Researcher: The target is thioredoxin domain-containing protein 17, a small animal protein of the thioredoxin family.

Target sequence: MAGRIPQLQVENCAELFEKIEEQKGKRIFVMFIGAIDETGDSWCPDCVRAEPNVEKAVENFQGDKNAAVFILAIVGDRPTWKDPNNEFRVHEKLRLKSIPTLMEWNTTKEPLGDEQCQKAELVESFFE

Starting binder, a 66-residue minibinder: NEDEIMIYLFDQFFDFLKEQLIQFLNSNGSITKSQRHMILYNFKKFERRQRDRLLRFLRRRRQQQQ

Predicted starting complex, target first:
Amino acid sequence: MAGRIPQLQVENCAELFEKIEEQKGKRIFVMFIGAIDETGDSWCPDCVRAEPNVEKAVENFQGDKNAAVFILAIVGDRPTWKDPNNEFRVHEKLRLKSIPTLMEWNTTKEPLGDEQCQKAELVESFFE
Amino acid sequence: NEDEIMIYLFDQFFDFLKEQLIQFLNSNGSITKSQRHMILYNFKKFERRQRDRLLRFLRRRRQQQQ
């Protein structure tokens, strides 16, 4: 496990932006996914299909691991995500439309949407 | 076949481990909902990694037996 980039988890926008500020100056990758329930089951099948791609890309990260961080942002259970007033949907700096979504903070790089995150080659290139 | 039996036993074992983990998390009042989510999410990742290893092993064994 030595040499992996740090992985953080947040469950609301306030926590997300707090971690982003704490990690200022690093490459910051954020993946937005649905919550798993109390039995460990995910309501988001696209997220389940995308997670192995992102896990591999994070594990294989070739840049300076001390200058990068990966943040997993939990947008909520299905009813919470489907609410059009979900904070991740309405936040002016996010305006999230779908999950999973993979983005690199403070870059002009276009985020990968739900279908794109399920394509391993696109996810691998995203971390380059 | 033997591969299907091994996969079935693997899945049954990890289901058992998940049930034990859930019971532990339920009995420990100091664990927050956020910590609970993180622990279960990481268990899911661990199970997926081990399942991939099993499938690769079975694939290699099948190829060597042909």
């Amino acid at each position: 496990m030595a040499g992996r980039i740090p992985q953080l988890q947040v469950e609301n926008c306030a926590e997300l932006f707090e971690k982003i500020e704490e990690q200022k100056g690093k490459r910051i990758f954020v993946m937005f996914i649905g919550a798993i329930d109390e039995t460990g089951d995910s309501w988001c099948p696209d997220c389940v299909r995308a997670e192995p791609n992102v896990e591999k890309a994070v594990e294989n990260f070739q840049g300076d691991k001390n200058a990068a961080v990966f943040i997993l942002a939990i947008v909520g259970d299905r009813p919470t995500w489907k609410d059009p007033n979900n904070e991740f949907r309405v936040h002016e700096k996010l305006r999230l439309k779908s999950i999973p979504t993979l983005m690199e903070w403070n870059t002009t790089k276009e985020p990968l949407g739900d279908e794109q995150c399920q394509k391993a080659e696109l996810v691998e290139s995203f971390f380059e | 076949n033997e591969d299907e039996i091994m996969i079935y036993l693997f899945d049954q074992f990890f289901d058992f481990l998940k049930e034990q983990l859930i019971q532990f998390l339920n009995s420990n009042g100091s664990i927050t909902k956020s910590q609970r989510h993180m622990i279960l999410y990481n268990f899911k990742k661990f199970e997926r990694r081990q399942r991939d290893r099993l499938l690769r092993f079975l694939r290699r064994r099948r190829q060597q037996q042909q």

What is the site like?

Modeller: It spans strand residues Q7, Q9, I33, L72 and I74, a loop from G34 to S42, and a helix bearing the acidic E51, E55 and E59. The binder meets it mainly with its second helix. All structures and binding changes here are computed, not measured in a lab.

Researcher: Take K18R/R36V. Binder K18 contacts target T39 and forms a salt bridge with D41, while binder R36 hydrogen-bonds to the target's E38 backbone. Would the edited binder hold on more firmly?

Modeller: No, less firmly, by prediction, and it finds no reliable placement. Valine's side chain cannot donate that hydrogen bond, but either edit could be responsible.

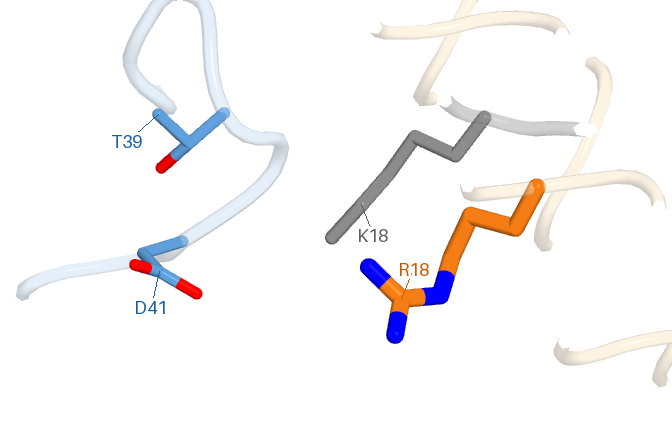
K18R beside target T39 and D41, with the old side chain gray, the new one orange and target residues blue. Only one of the repeated predictions is pictured each time, with dashes for its possible hydrogen bonds; the description keeps to bonds found in a majority of the models.

Researcher: Binder L40 only grazes target I36, D37, E38 and G40. Would L40N make binding worse or better?

Modeller: Worse, in the prediction, with no dependable docking. Such light contacts hardly explain it, though asparagine favors helices less than leucine does.

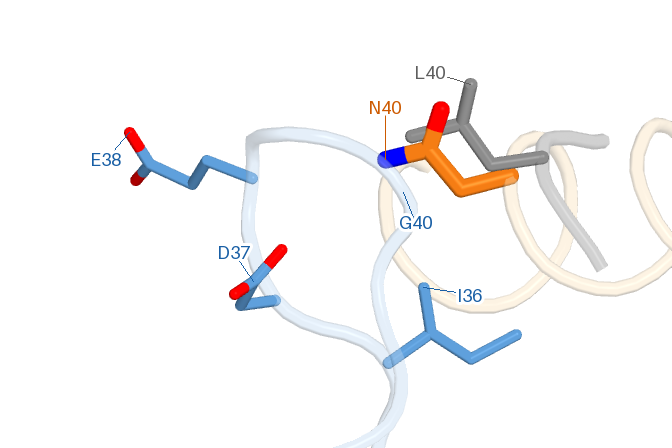
L40N near target I36, D37, E38 and G40.

Researcher: Binder R48 forms salt bridges with target E51 and E55 and rests on P52. How would you characterise R48F?

Modeller: Unfavorable: predicted binding suffers, and the binder's position becomes uncertain. Phenylalanine gives up the salt bridges, which this design may depend on.

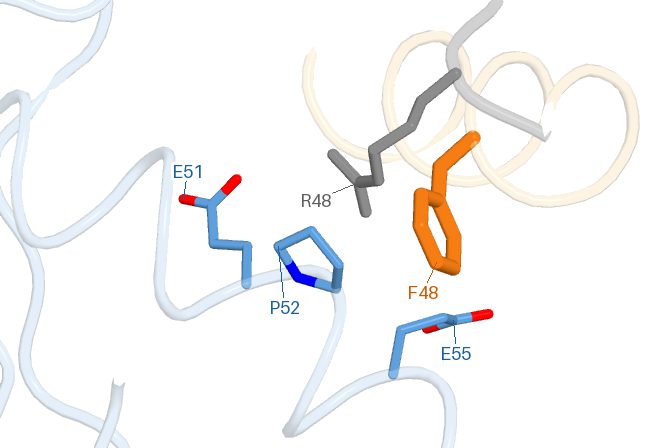
R48F with target E51, P52 and E55.

Researcher: Binder M38 lies against target Q9. Binder R49 pairs with target E55 and E59 but sits near the positive R4. Does M38S/R49E reduce the hold?

Modeller: No, the computed hold is about the same, and the edits are not kept. S38 hardly reaches target Q9, while E49 forms a salt bridge with target R4. That new pairing may offset the lost ones.

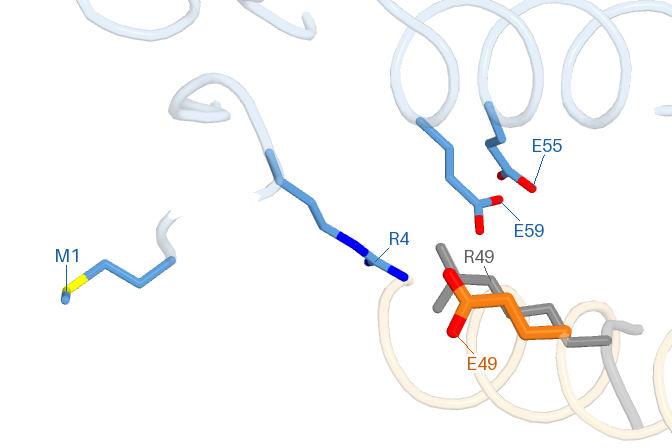
R49E among target M1, R4, E55 and E59.

Researcher: R48Y/R49K replaces both binder arginines facing target E51, E55 and E59. Does it weaken or strengthen the association?

Modeller: It is predicted to weaken it, leaving no trustworthy pose. Less charge facing the acidic helix is a possible cause, but the edits cannot be separated.

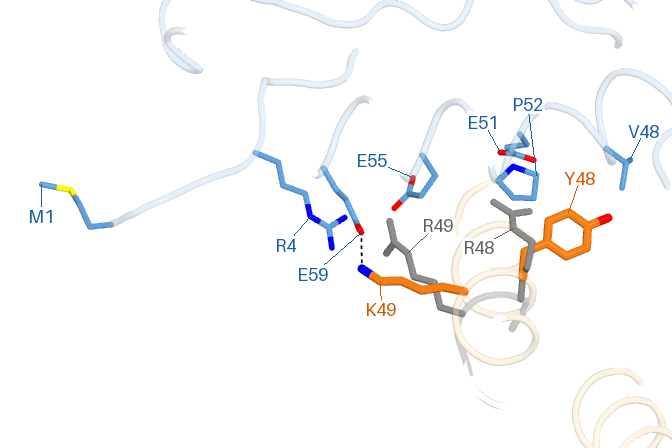
R48Y/R49K with target M1, R4, V48, E51, P52, E55 and E59.

Researcher: R36E alters the binder residue bonded to the target's E38 backbone. Does it give the target a stronger partner?

Modeller: No, a weaker one is predicted, without a settled placement. Glutamate cannot donate the bond and is probably repelled by this acidic loop.

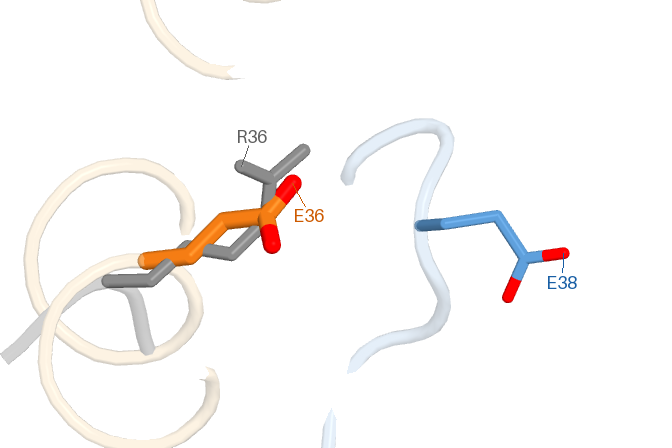
R36E beside target E38.

Researcher: Binder F57 makes no lasting contact with the target. With F57R, would the hold be firmer?

Modeller: No, about as firm as before in the model. Arginine also stays clear of the target, which probably explains it. The starting sequence remains the working design.

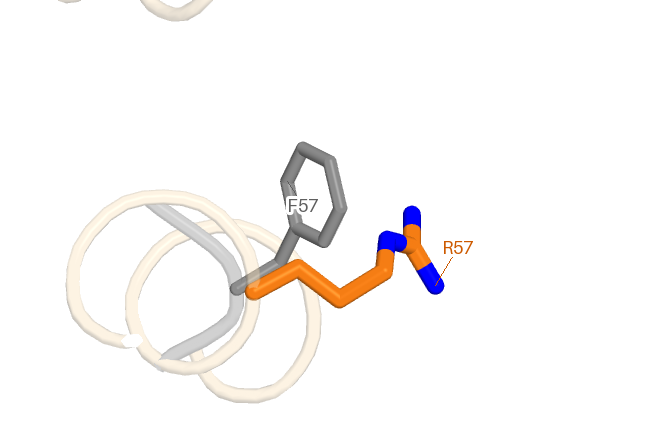
F57R, with no target residue near enough to draw.

Researcher: Binder H37 hydrogen-bonds to target Q9 and the I36 backbone, and touches A35, I36 and I74. Binder K44 pairs with target E51. Would H37Q/K44R be worse or better?

Modeller: Better, by prediction, and this becomes the working design. Q37 keeps the backbone bond and the contacts with target A35 and I36. R44 keeps the salt bridge and also leans on target I36, as binder L40 now does, though binder K18 loses its bond to target T39. Closer packing around I36 may be the gain, but neither edit can claim it alone.

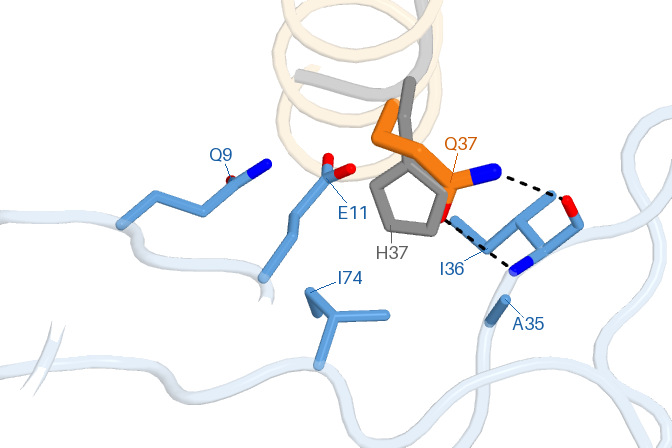
H37Q with target Q9, E11, A35, I36 and I74.

Researcher: Binder Y41 sits against target I33, E51 and L72. What is the effect of Y41F?

Modeller: Favorable: predicted binding improves, and the edit is carried forward. F41 leaves E51 and nestles among target I33, I36, L72 and I74. Binder I22, Q37 and K45 also gain contacts with target G40, I74 and Q7, respectively. Without its hydroxyl, the ring probably fits this hydrophobic patch better.

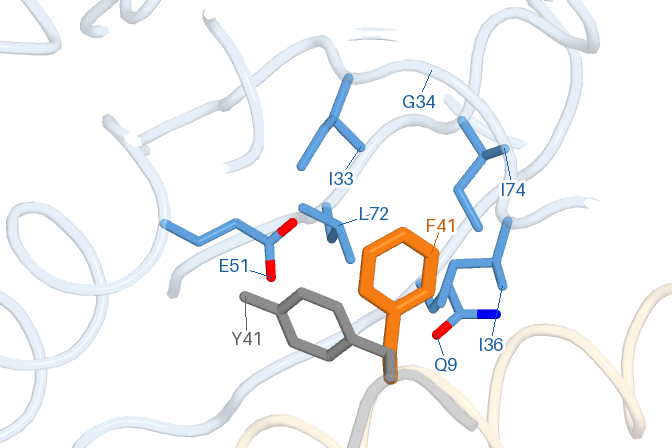
Y41F among target Q9, I33, G34, I36, E51, L72 and I74.

Researcher: Binder R44 now touches target I36 and pairs with E51. Does R44H reduce the hold?

Modeller: Yes, the modelled hold is reduced. H44 trades those contacts for a hydrogen bond to the target's G40 backbone. Shorter and mostly uncharged, histidine seems unable to span I36 and E51.

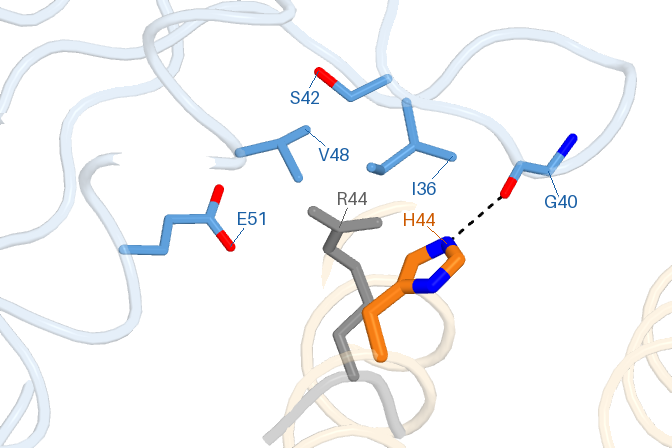
R44H with target I36, G40, S42, V48 and E51.

Researcher: Binder K18 rests on target G40 and pairs with D41, while binder N26 just brushes target E38. Does K18L/N26E weaken or strengthen the association?

Modeller: It weakens it greatly in the prediction, and no reliable pose emerges. Removing a positive charge and adding a negative one beside the acidic loop could both contribute.

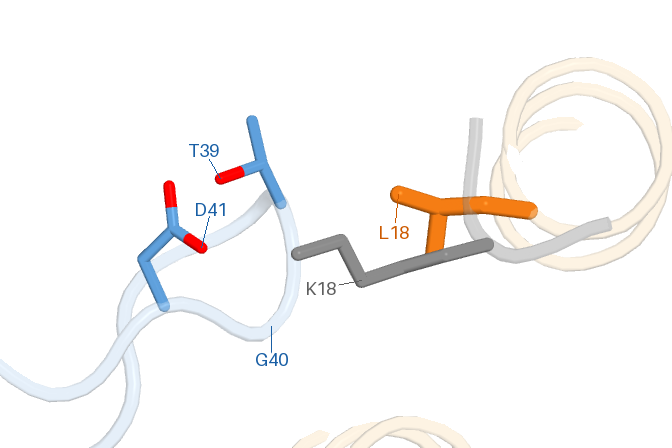
K18L beside target T39, G40 and D41.

Researcher: Binder S34 lightly touches target Q9 and E11, and binder R48 still meets target E51, P52 and E55. Does S34Q/R48K make a stronger partner?

Modeller: No, a far weaker one is predicted, with uncertain docking. Lysine keeps the charge, so charge alone seems insufficient. Arginine's flat end may matter, or glutamine may crowd position 34.

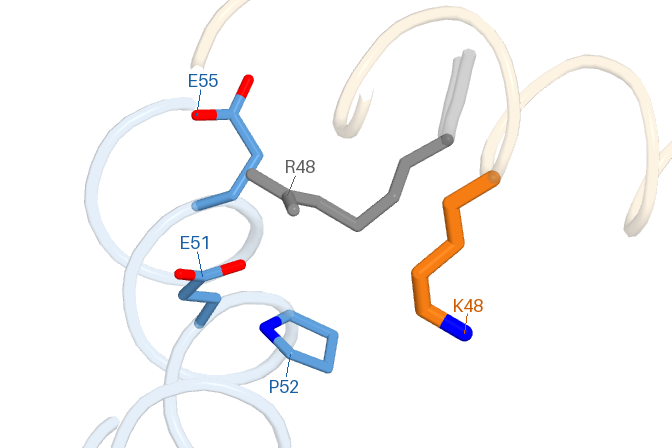
R48K with target E51, P52 and E55.

Researcher: F41L/R44H changes the binder's ring on target I33, I36, L72 and I74, and its arginine on I36 and E51. Would it hold more firmly?

Modeller: No, far less firmly, the model predicts. L41 reaches only target I33 and I36, and H44 again turns to the G40 backbone. Binder Q37 loses target I74, and binder K45 its bond to target Q7. The drop exceeds that of R44H alone, suggesting that leucine underfills the patch.

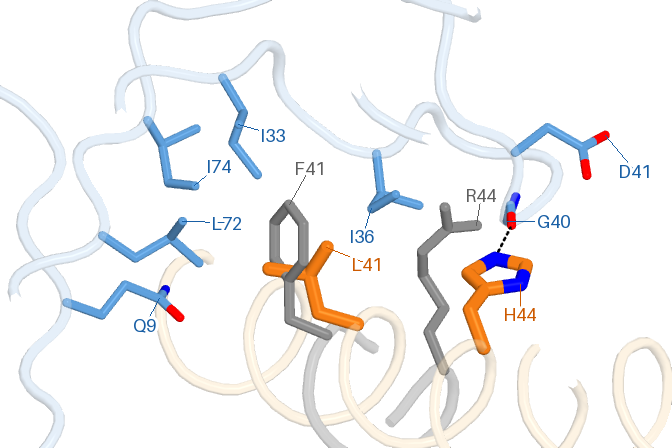
F41L/R44H with target Q9, I33, I36, G40, D41, L72 and I74.

Researcher: Binder I31, in a loop, has no regular target contact, and binder R48 pairs with target E51 and E55. Would I31V/R48Y be worse or better?

Modeller: Better, as computed, so both edits join the working design. V31 stays off the target, while Y48 lies across target E51, P52 and E55. Binder M38, K45 and R49 gain packing on target Q9, Q7 and E55, respectively, although binder I22 loses target G40, Q37 loses I74 and R49 loses E59.

Broad packing may replace the salt bridges, but the tyrosine is not isolated from I31V. The earlier aromatic variants at 48 lacked Q37, F41 and R44, and one also carried R49K, so the ring may depend on its surroundings.

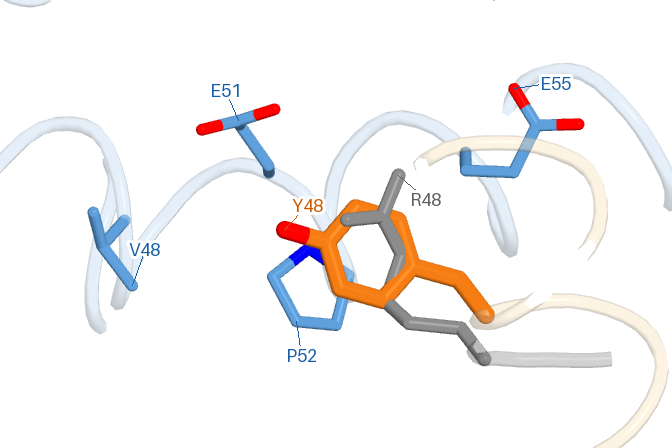
R48Y with target V48, E51, P52 and E55.

Researcher: Binder K18 contacts target G40 and D41, and binder F41 covers target I33, I36, L72 and I74. How would you characterise K18R/F41S?

Modeller: Very unfavorable: predicted binding suffers badly, with no dependable placement. Serine would leave the hydrophobic patch bare, a likely cause, though K18R may contribute.

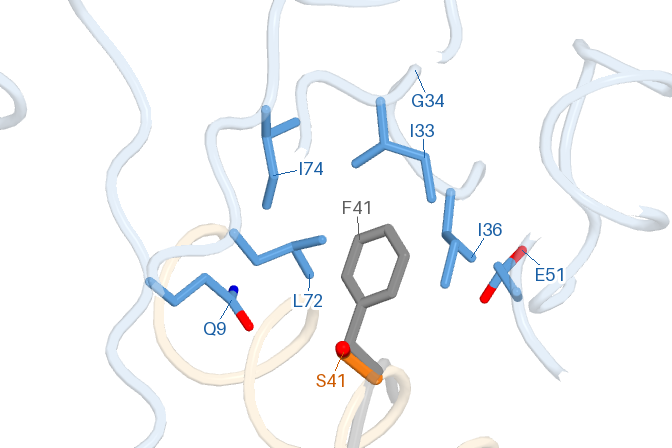
F41S, overlaid on the working design's pose, with target Q9, I33, G34, I36, E51, L72 and I74.

Researcher: Binder I22 touches target T39, and binder S34 hydrogen-bonds to target E11. Does I22K/S34F reduce the hold?

Modeller: Yes, the predicted hold is reduced, and the binder shifts. K22 takes over target G40 and D41 from binder K18, while F34 lies on target Q9, V10 and E11. Binder K33 and Q37 gain backbone bonds to the target loop, but binder R36 loses its packing on target E38. The new contacts may come at the price of a poorer overall fit.

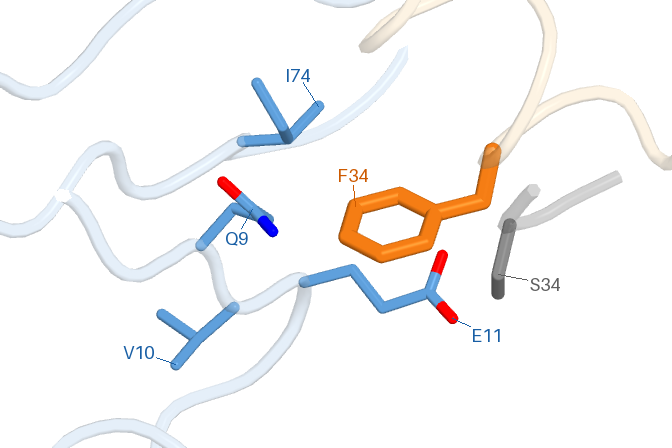
S34F with target Q9, V10, E11 and I74.

Researcher: Binder L40 rests on target I36, and binder R49 pairs with target E55, near R4. Does L40A/R49V weaken or strengthen the association?

Modeller: It weakens it sharply, by prediction. A40 still touches target I36 and V49 touches E55, but the salt bridge is gone. Binder R36 loses target E38 and binder F41 loses target I36, despite small gains at target Q9 and G40. Since R49 was replaceable alongside M38S earlier, the smaller residue at 40 may be loosening the grip on the loop, though neither edit is isolated.

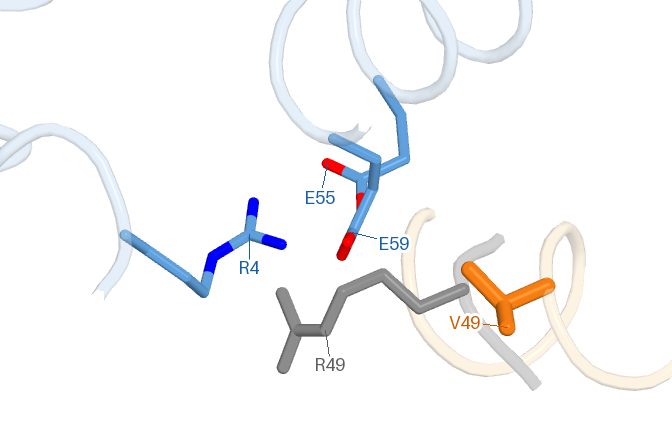
R49V with target R4, E55 and E59.

Researcher: Which design is best overall?

Modeller: The one carrying I31V/H37Q/Y41F/K44R/R48Y. It is predicted to bind far better than the start, with a well-defined interface.

Its sequence: NEDEIMIYLFDQFFDFLKEQLIQFLNSNGSVTKSQRQMILFNFRKFEYRQRDRLLRFLRRRRQQQQ

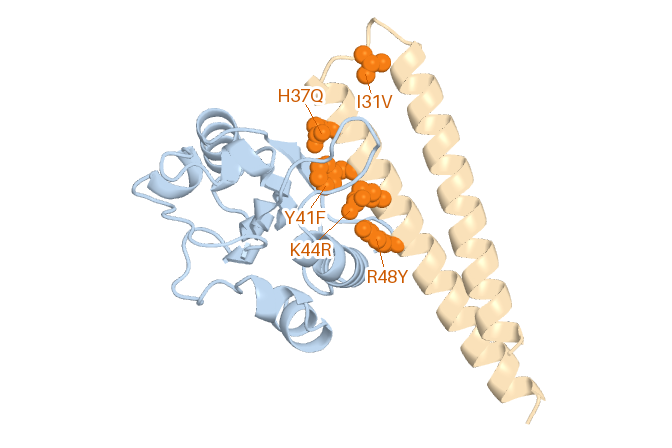
The final complex, with the target pale blue, the binder pale orange and side chains that differ from the start as orange spheres.

Researcher: So what does this target want from a binder?

Modeller: The predictions favor phenylalanine at binder position 41, covering target I33, I36, L72 and I74, with binder Q37, L40 and R44 closing around target I36. Position 44 suits a long, positive side chain that also reaches target E51. In that setting, tyrosine at 48 fits over the target helix, with binder K45 and R49 beside target E55 and binder D52 paired with target K56. On the acidic loop, they favor binder K18 at target D41 and binder R36 at the target's E38 backbone.

They disfavor glutamate at 36, asparagine at 40, histidine at 44 and smaller side chains at 41. Enlarging binder S34 or replacing K18 also looks risky, though those changes appear only alongside other edits.